Side-chain changes in an antibody Fv against a DRTGG domain-containing protein

The target is a DRTGG domain-containing protein from Bacillota: MKIEEIAGILNAEILTDFSNEDTDIVYGFASDLMSDVLAYANNESLLVTGLNNMQVIRTAEMMDMSTVLFVRGKRPGKDLLDLASENSVTVLATNYTMFKTCGLLVLNGMKGIESNE

The starting Fv, with its heavy (HC) and light (LC) chains each numbered sequentially: VH: EVQLLESGGGLVQPGGSLRLSCAASGFTFSIFLMSWVRQAPGKGLEWVSSIDDEGGNTYYADSVKGRFTISRDNSKNTLYLQMNSLRAEDTAVYYCARQPGPIPFSEEDGEVWGQGTTVTVSS VL: QAVLTQPASLSASPGASASLTCTLRSGKSIGGHQVYWYQQKPGSPPQYLLRYLTDSLKQQGSGVPSRFSGSKDASANAGILLISGLQSEDEADYYCMINHMNIFVFGGGTKLTVL

A model of the two together, with the target as the first chain:
């Protein structure tokens, strides 16, 4: 799914400028626990979270994740969005909850990351 | 087979109240998001309010916030709009609409509109 | 708040094509919005025609002829409703709508005349 397709499916807002408009994001990883993101996610994944702080962007940067989606109407502050833009991280926000967001993404072809343990 | 039937419109004085109802049939009401949309005489369409499938999330146009309350009773397949502190500018035909289903590209889960009920607010 | 602008009127000949525009104002991109289209004839409720997000993510309304189609013009920041093979019965008011953060916004409508 492309950034604008994700936004349209989720009735979401794109909160940063983005250059990855033609990039197809195939995987999603949803967590409010950044230690799980570091342990199990990959750089090809959309990060889906209800956690609204700078740690999210730092974690995305560490994982080389290009795109972060905030759920439950969490509105990131200017400092977060500036950090995201400085690190070329695209930020979206939707009013949907985590479960509904993930459900809509999967119904439209986004894949999960499976633990191979 | 899918039908939405609005009722409860009428003539009311400014400051009055009305409660609109929308009876749904021919589909599983409890899984669909619902809206109220109005059209003033000779004017375009204006979204009024929406409610999610369980009733936990409600949304309102700025023009009606604090005066109108959307609700639903899934056991009765009925959508409601409680309209308080009515003003002359609330005069319109009010339509009940079923938003597209959870799988947005299914033909059978497309958007459906009722026939409308007329509200007239006149002093 | 998002604002959708539509031309007040448009005329076209039977058998021709009409291209109805729906321009999104306020600095938001049309590319990230599902654009919904409705037809309304005098004395009747609006009828859902279709919605368009991308060529791969779109939906035709039930019973809506394939000569009605949606697209977008990114340079104009606009949704487009194309009606090909115009028939006299296509004379109606046409509205566009978007859902942005669960807030719905209608355009002002276009009166299509088929002459």
């Amino acid at each position: 799914m492309k950034i604008e397709e994700i936004a349209g499916i989720l009735n979401a807002e794109i909160l940063t400028d983005f250059s990855n408009e033609d990039t197809d994001i195939v995987y999603g990883f949803a967590s409010d626990l950044m230690s799980d993101v570091l342990a199990y996610a990959n750089n090809e994944s959309l990060l889906v979270t209800g956690l609204n702080n700078m740690q999210v962007i730092r974690t995305a940067e560490m994982m080389d994740m290009s795109t972060v989606l905030f759920v439950r109407g969490k509105r990131p502050g200017k400092d977060l969005l500036d950090l995201a833009s400085e690190n070329s991280v695209t930020v979206l926000a939707t009013n949907y909850t985590m479960f509904k967001t993930c459900g809509l993404l999967v119904l439209n072809g986004m894949k999960g990351i499976e633990s191979n343990e | 087979e899918v039908q939405l039937l609005e009722s409860g419109g009428g003539l009311v004085q400014p400051g009055g109240s009305l409660r609109l109802s929308c009876a749904a049939s021919g589909f599983t009401f409890s899984i669909f998001l619902m809206s109220w949309v109005r059209q003033a005489p000779g004017k375009g369409l204006e979204w009024v309010s929406s409610i999610d499938d369980e009733g936990g999330n409600t949304y309102y146009a700025d023009s009606v916030k604090g005066r109108f309350t959307i609700s639903r009773d899934n056991s009765k397949n009925t959508l409601y709009l409680q309209m308080n502190s009515l003003r002359a500018e609330d005069t319109a035909v009010y339509y009940c609409a079923r938003q597209p289903g959870p799988i947005p590209f299914s033909e059978e889960d497309g958007e459906v509109w009722g026939q409308g009920t007329t509200v007239t607010v006149s002093s | 708040q998002a604002v959708l602008t539509q031309p007040a009127s448009l005329s076209a000949s039977p058998g021709a094509s009409a291209s109805l525009t729906c321009t999104l104002r306020s600095g938001k991109s049309i590319g990230g919005h599902q654009v919904y289209w409705y037809q309304q004839k005098p004395g009747s409720p609006p009828q859902y025609l279709l919605r368009y997000l991308t060529d791969s993510l779109k939906q035709q309304g039930s019973g809506v002829p394939s000569r009605f189609s949606g697209s977008k013009d990114a340079s104009a920041n606009a949704g487009i409703l194309l009606i090909s093979g115009l028939q006299s019965e296509d004379e109606a008011d046409y509205y566009c709508m978007i859902n942005h953060m669960n807030i719905f916004v209608f355009g002002g409508g276009t009166k299509l005349t088929v002459l």

All structures and binding effects here come from computation rather than measurement.

The first variant carries HC I103W in CDR-H3, where the isoleucine only grazes target L107. The change is predicted to be harmless but no help, so the starting Fv remains the template. The tryptophan rests against target I9, a hydrophobic contact that seems to add little.

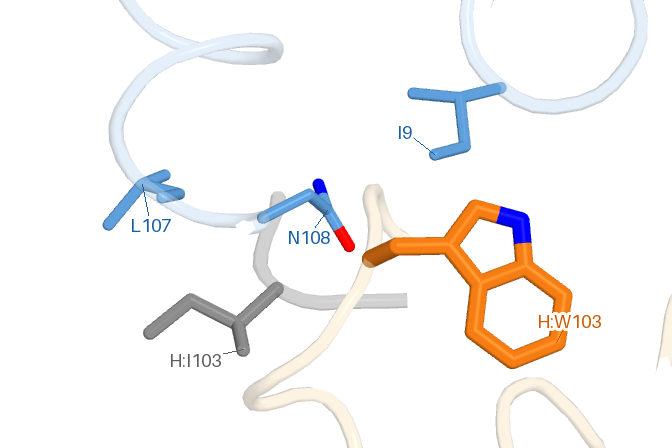
HC I103W, with the old side chain in gray, the new one in orange, and target I9, L107 and N108 in blue. Each close-up shows one of several predicted models, with close polar atoms joined by dashes; only those that persist from model to model count as bonds in the text.

LC Q34E alters a CDR-L1 glutamine that hydrogen bonds to the backbone of target G8. It is predicted to weaken binding. The glutamate cannot be placed reliably, but it lacks the amide NH2 that can donate to a backbone carbonyl, so that bond is probably lost.

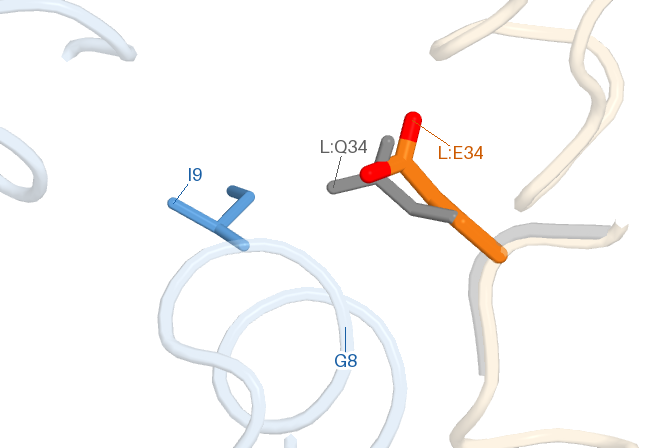
LC Q34E beside target G8 and I9.

In the same loop, LC G32H replaces a glycine whose backbone hydrogen bonds to that of target G8. This is computed to be highly unfavorable. No dependable structure emerges, though with the two backbones so close, a ring may simply not fit.

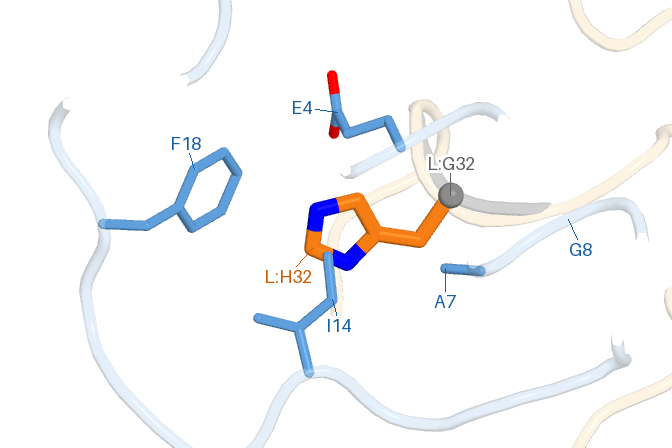
LC G32H laid onto the template's pose, near target E4, A7, G8, I14 and F18.

LC N102K changes a CDR-L3 asparagine that lightly brushes target N11, N95 and Y96. It is expected to hurt badly. The lysine's placement is uncertain, and such faint original contacts do not explain so large a loss.

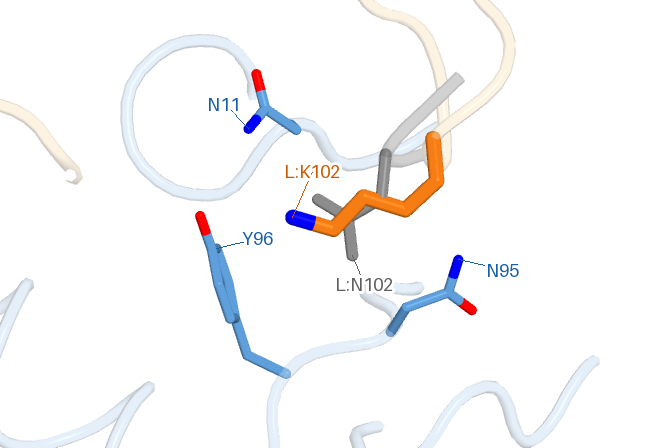
LC N102K with target N11, N95 and Y96.

HC P104Q + LC G32K changes both a CDR-H3 proline that skims target N108 and the glycine bonded to target G8. The pair is predicted to weaken binding greatly. Neither new residue can be located with confidence, and this variant alone cannot divide the blame.

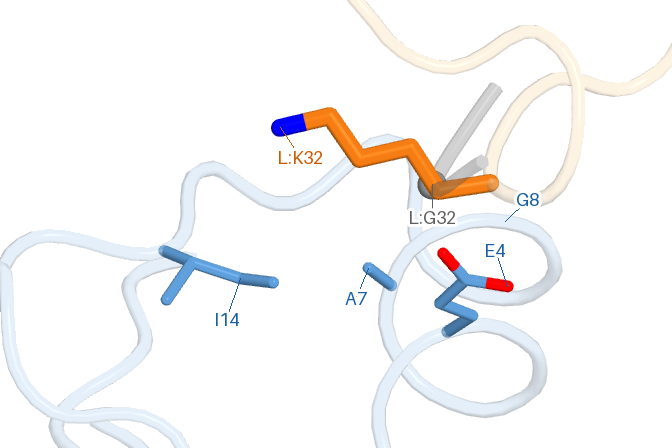
LC G32K from the paired variant, with target E4, A7, G8 and I14.

LC G32K now comes alone, at the same backbone contact with target G8. It is predicted to be very harmful. There is again no trustworthy pose, but as with histidine, bulk is the likely problem. The lysine is enough to account for the previous loss, leaving the effect of HC P104Q unknown.

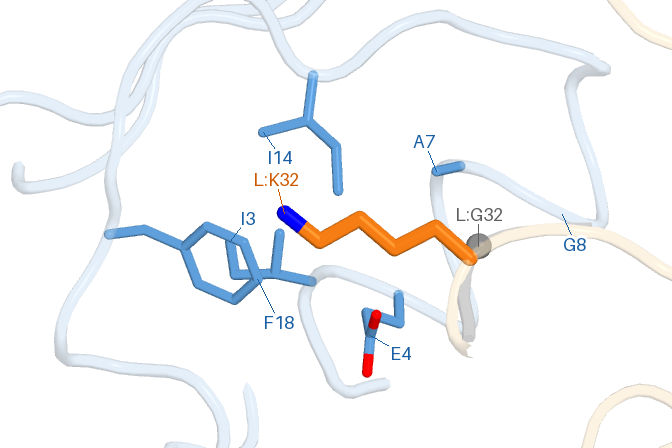
LC G32K laid onto the template's pose, near target I3, E4, A7, G8, I14 and F18.

LC N102V returns to the asparagine lying loosely beside target N11, N95 and Y96. Valine is computed to be strongly unfavorable, and its contacts are unresolved. Since both a long charged residue and a short hydrophobic one fare poorly, asparagine's compact polar group may support the loop's shape.

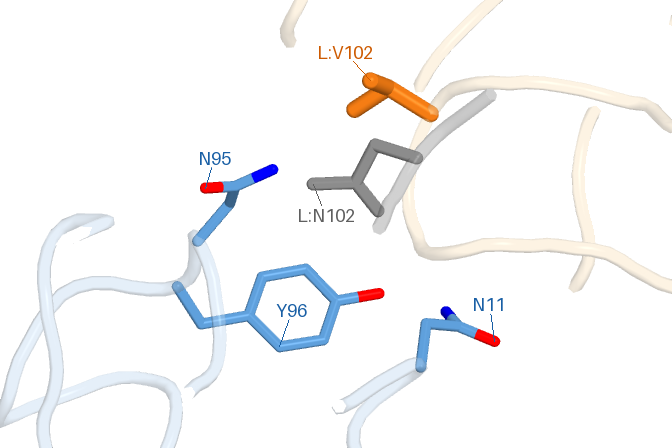
LC N102V superposed on the template's pose, with target N11, N95 and Y96.

LC G32A adds a methyl group to the glycine that pairs with the backbone of target G8. This is predicted to strengthen binding, and the variant becomes the template. Alanine keeps the backbone bond and packs against target E4, while HC P102 gains contact with target L104. A methyl apparently fills a space too small for histidine or lysine.

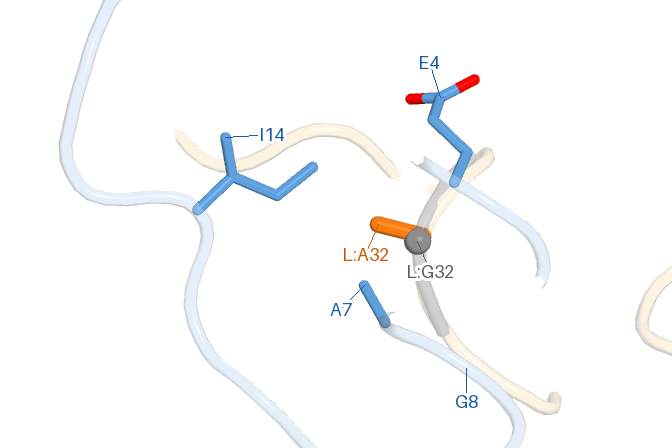
LC G32A among target E4, A7, G8 and I14.

In CDR-L2, LC L57Y replaces a leucine lying against target E5 and I9. The change is expected to help and is carried forward. Tyrosine keeps both contacts and reaches target N108, touching it and hydrogen bonding to its backbone, while LC L53 picks up target I9. The added reach seems to outweigh losses elsewhere: HC P102 leaves target L104, LC H100 leaves target E13, and LC M101 loses its backbone bond with target N11.

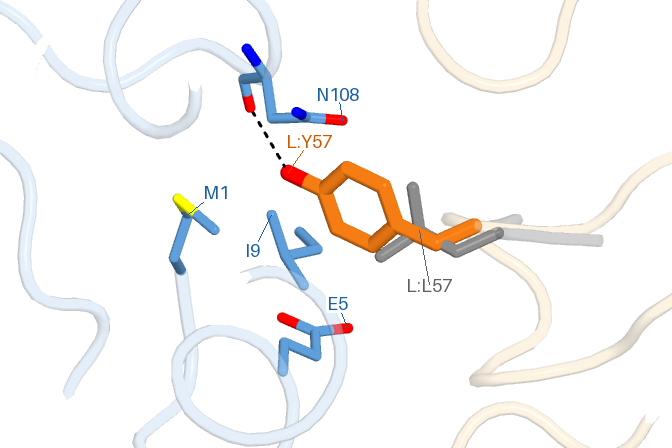
LC L57Y with target M1, E5, I9 and N108.

LC Y57T swaps that tyrosine, which spans target E5, I9 and N108, for threonine. The result is computed to be unfavorable, so tyrosine stays. Threonine scarcely reaches target E5 and N108 and is probably too short. LC L53 also slips off target I9, and HC P104 off target N108, although LC M101 regains its bond with target N11.

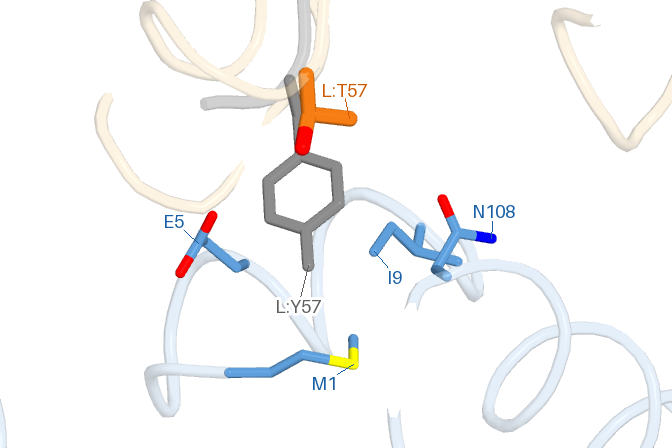
LC Y57T with target M1, E5, I9 and N108.

LC S29Y + LC L53F puts aromatic rings in place of a serine hydrogen bonded to target E4 and a leucine seated on target E5, G8 and I9. Together they are expected to hurt severely. The model settles on no reliable arrangement. Crowding against the target helix is plausible, but either change could be responsible.

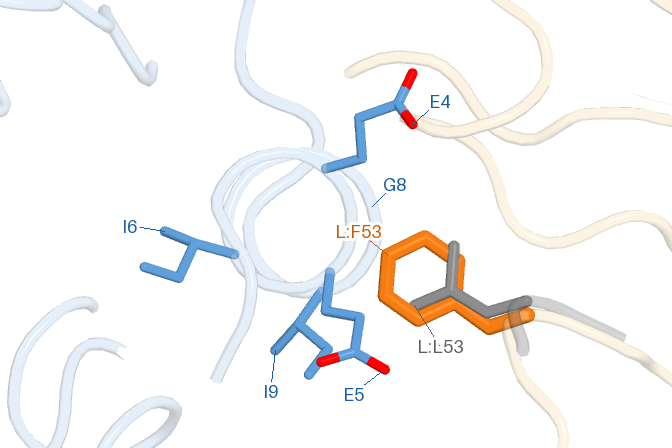
LC L53F laid onto the template's pose, with target E4, E5, I6, G8 and I9.

HC P102R replaces a CDR-H3 proline in marginal contact with target L107. It is predicted to be harmful. Arginine finds no lasting partner on the target, and the loop may miss proline's rigidity.

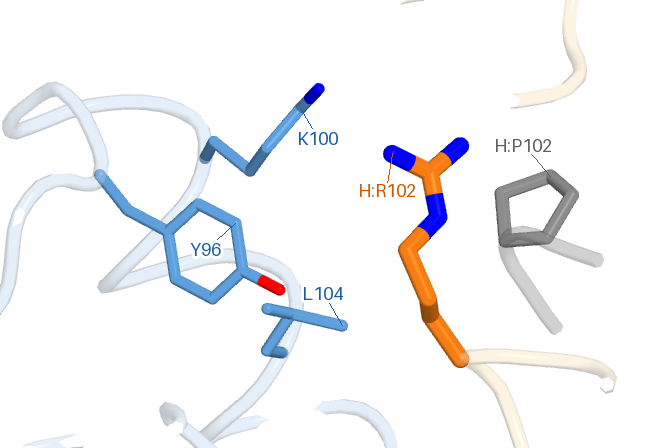
HC P102R near target Y96, K100 and L104, with the template laid onto the variant's pose.

LC Y57K revisits the tyrosine that contacts target E5, I9 and N108. This change is computed to be neutral, and the template keeps tyrosine. Lysine lies along target M1, I9 and N108 and forms a salt bridge with target E5. Elsewhere, LC M101 gains contacts with target N11, A93 and T94, while LC L53 loses target I9 and LC T54 its hydrogen bond to target E5. Reach seems to matter more here than an aromatic ring.

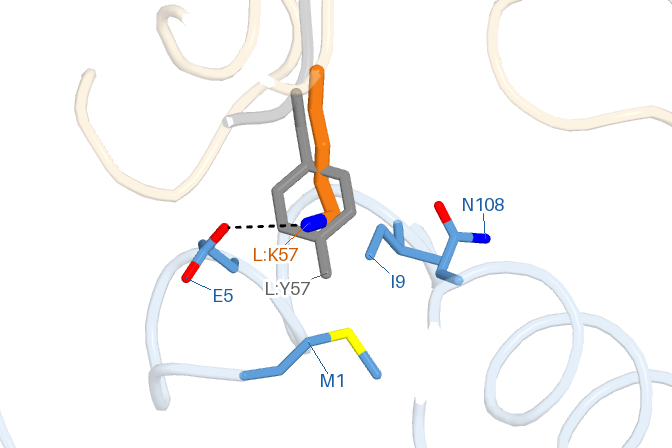
LC Y57K with target M1, E5, I9 and N108.

LC S29R + LC H100Q changes the serine bonded to target E4 and a CDR-L3 histidine that now has no stable target contact. The pair is predicted to strengthen binding and joins the template. Arginine forms salt bridges with target E4 and E21 and leans on target F18, while glutamine meets target E13. LC M101 gains contacts with target N11, A93 and T94, though HC P104 leaves target N108, and target E5 loses its bond to LC T54 and its packing with LC Y57. Charge pairing is an appealing explanation, but neither change is tested alone.

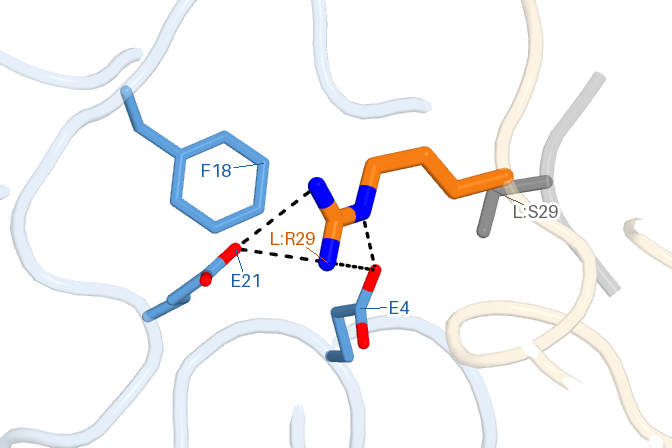
LC S29R with target E4, F18 and E21.

LC N102Y replaces the CDR-L3 asparagine, which in this template just brushes target N95. It is expected to hurt, and asparagine is retained. Tyrosine does pack against target N95, so the contacts do not explain the loss. A role for asparagine in shaping the loop would fit this result as well as those for lysine and valine.

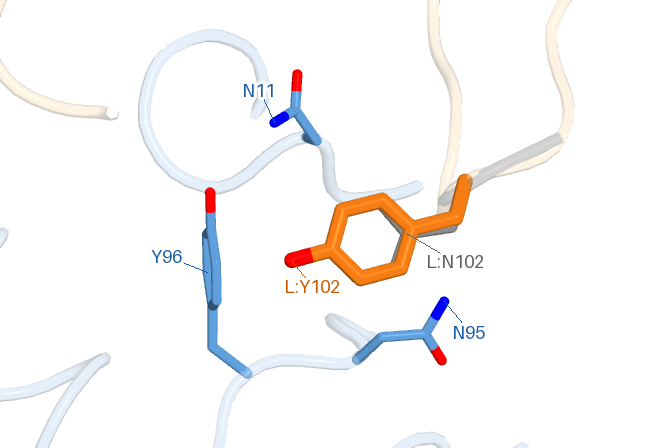
LC N102Y with target N11, N95 and Y96.

HC G55L adds a side chain to a CDR-H2 glycine with no persistent target contact. It is computed to be favorable and is kept. Leucine settles against target R72 and T97, and neighboring HC E54 now packs against T97 and hydrogen bonds to its side chain and backbone. The gain probably comes from extending the interface over this target patch.

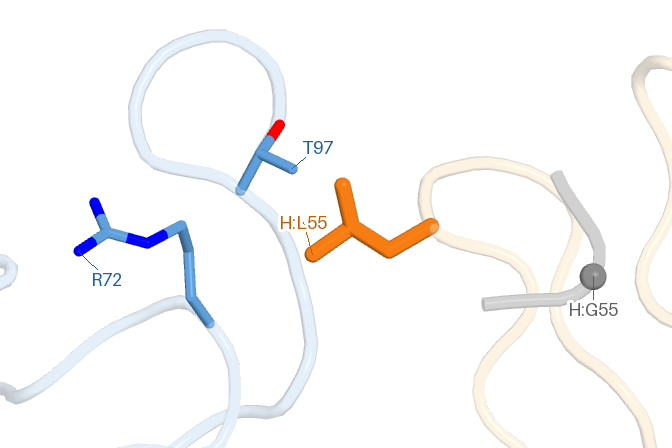
HC G55L near target R72 and T97, with the previous template laid onto the variant's pose.

The best design combines HC G55L + LC S29R + LC G32A + LC L57Y + LC H100Q and is predicted to bind far more strongly than the start, with a confidently modelled interface: VH: EVQLLESGGGLVQPGGSLRLSCAASGFTFSIFLMSWVRQAPGKGLEWVSSIDDELGNTYYADSVKGRFTISRDNSKNTLYLQMNSLRAEDTAVYYCARQPGPIPFSEEDGEVWGQGTTVTVSS VL: QAVLTQPASLSASPGASASLTCTLRSGKRIGAHQVYWYQQKPGSPPQYLLRYLTDSYKQQGSGVPSRFSGSKDASANAGILLISGLQSEDEADYYCMINQMNIFVFGGGTKLTVL

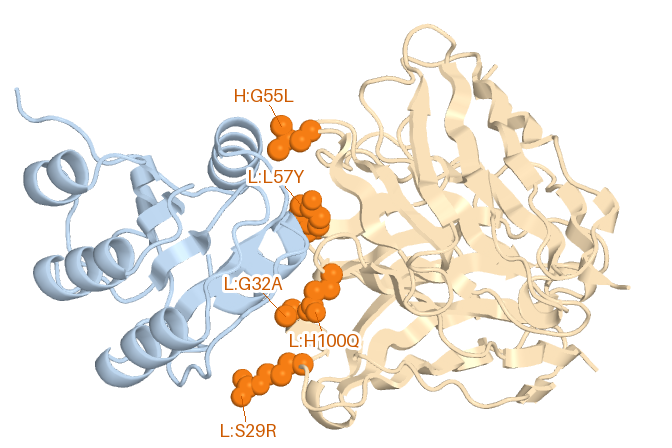
The final complex, with the target in pale blue, the Fv in pale orange, and side chains that differ from the start as orange spheres.

Against this target, the predictions favor a light chain held close by bonds to the target's backbone: LC A32 and LC Q34 to G8, and LC M101 to N11 and N95. They prefer a methyl at LC 32, neutral amides at LC 34 and LC 102, and a long side chain at LC 57, tyrosine or lysine, that spans target I9 and N108. Arginine at LC 29, facing acidic target E4 and E21, is favored in combination with glutamine at LC 100. On the heavy chain, the favored arrangement has leucine at HC 55 against target R72 and T97, HC E54 bonded to target T97, HC D53 in a salt bridge with target K100, and HC P102 and HC I103 covering target L104 and L107.

The predictions argue against bulk at LC 32, an acid at LC 34, a short side chain at LC 57, paired aromatics at LC 29 and LC 53, arginine at HC 102, and replacing LC N102, however lightly it seems to touch the target.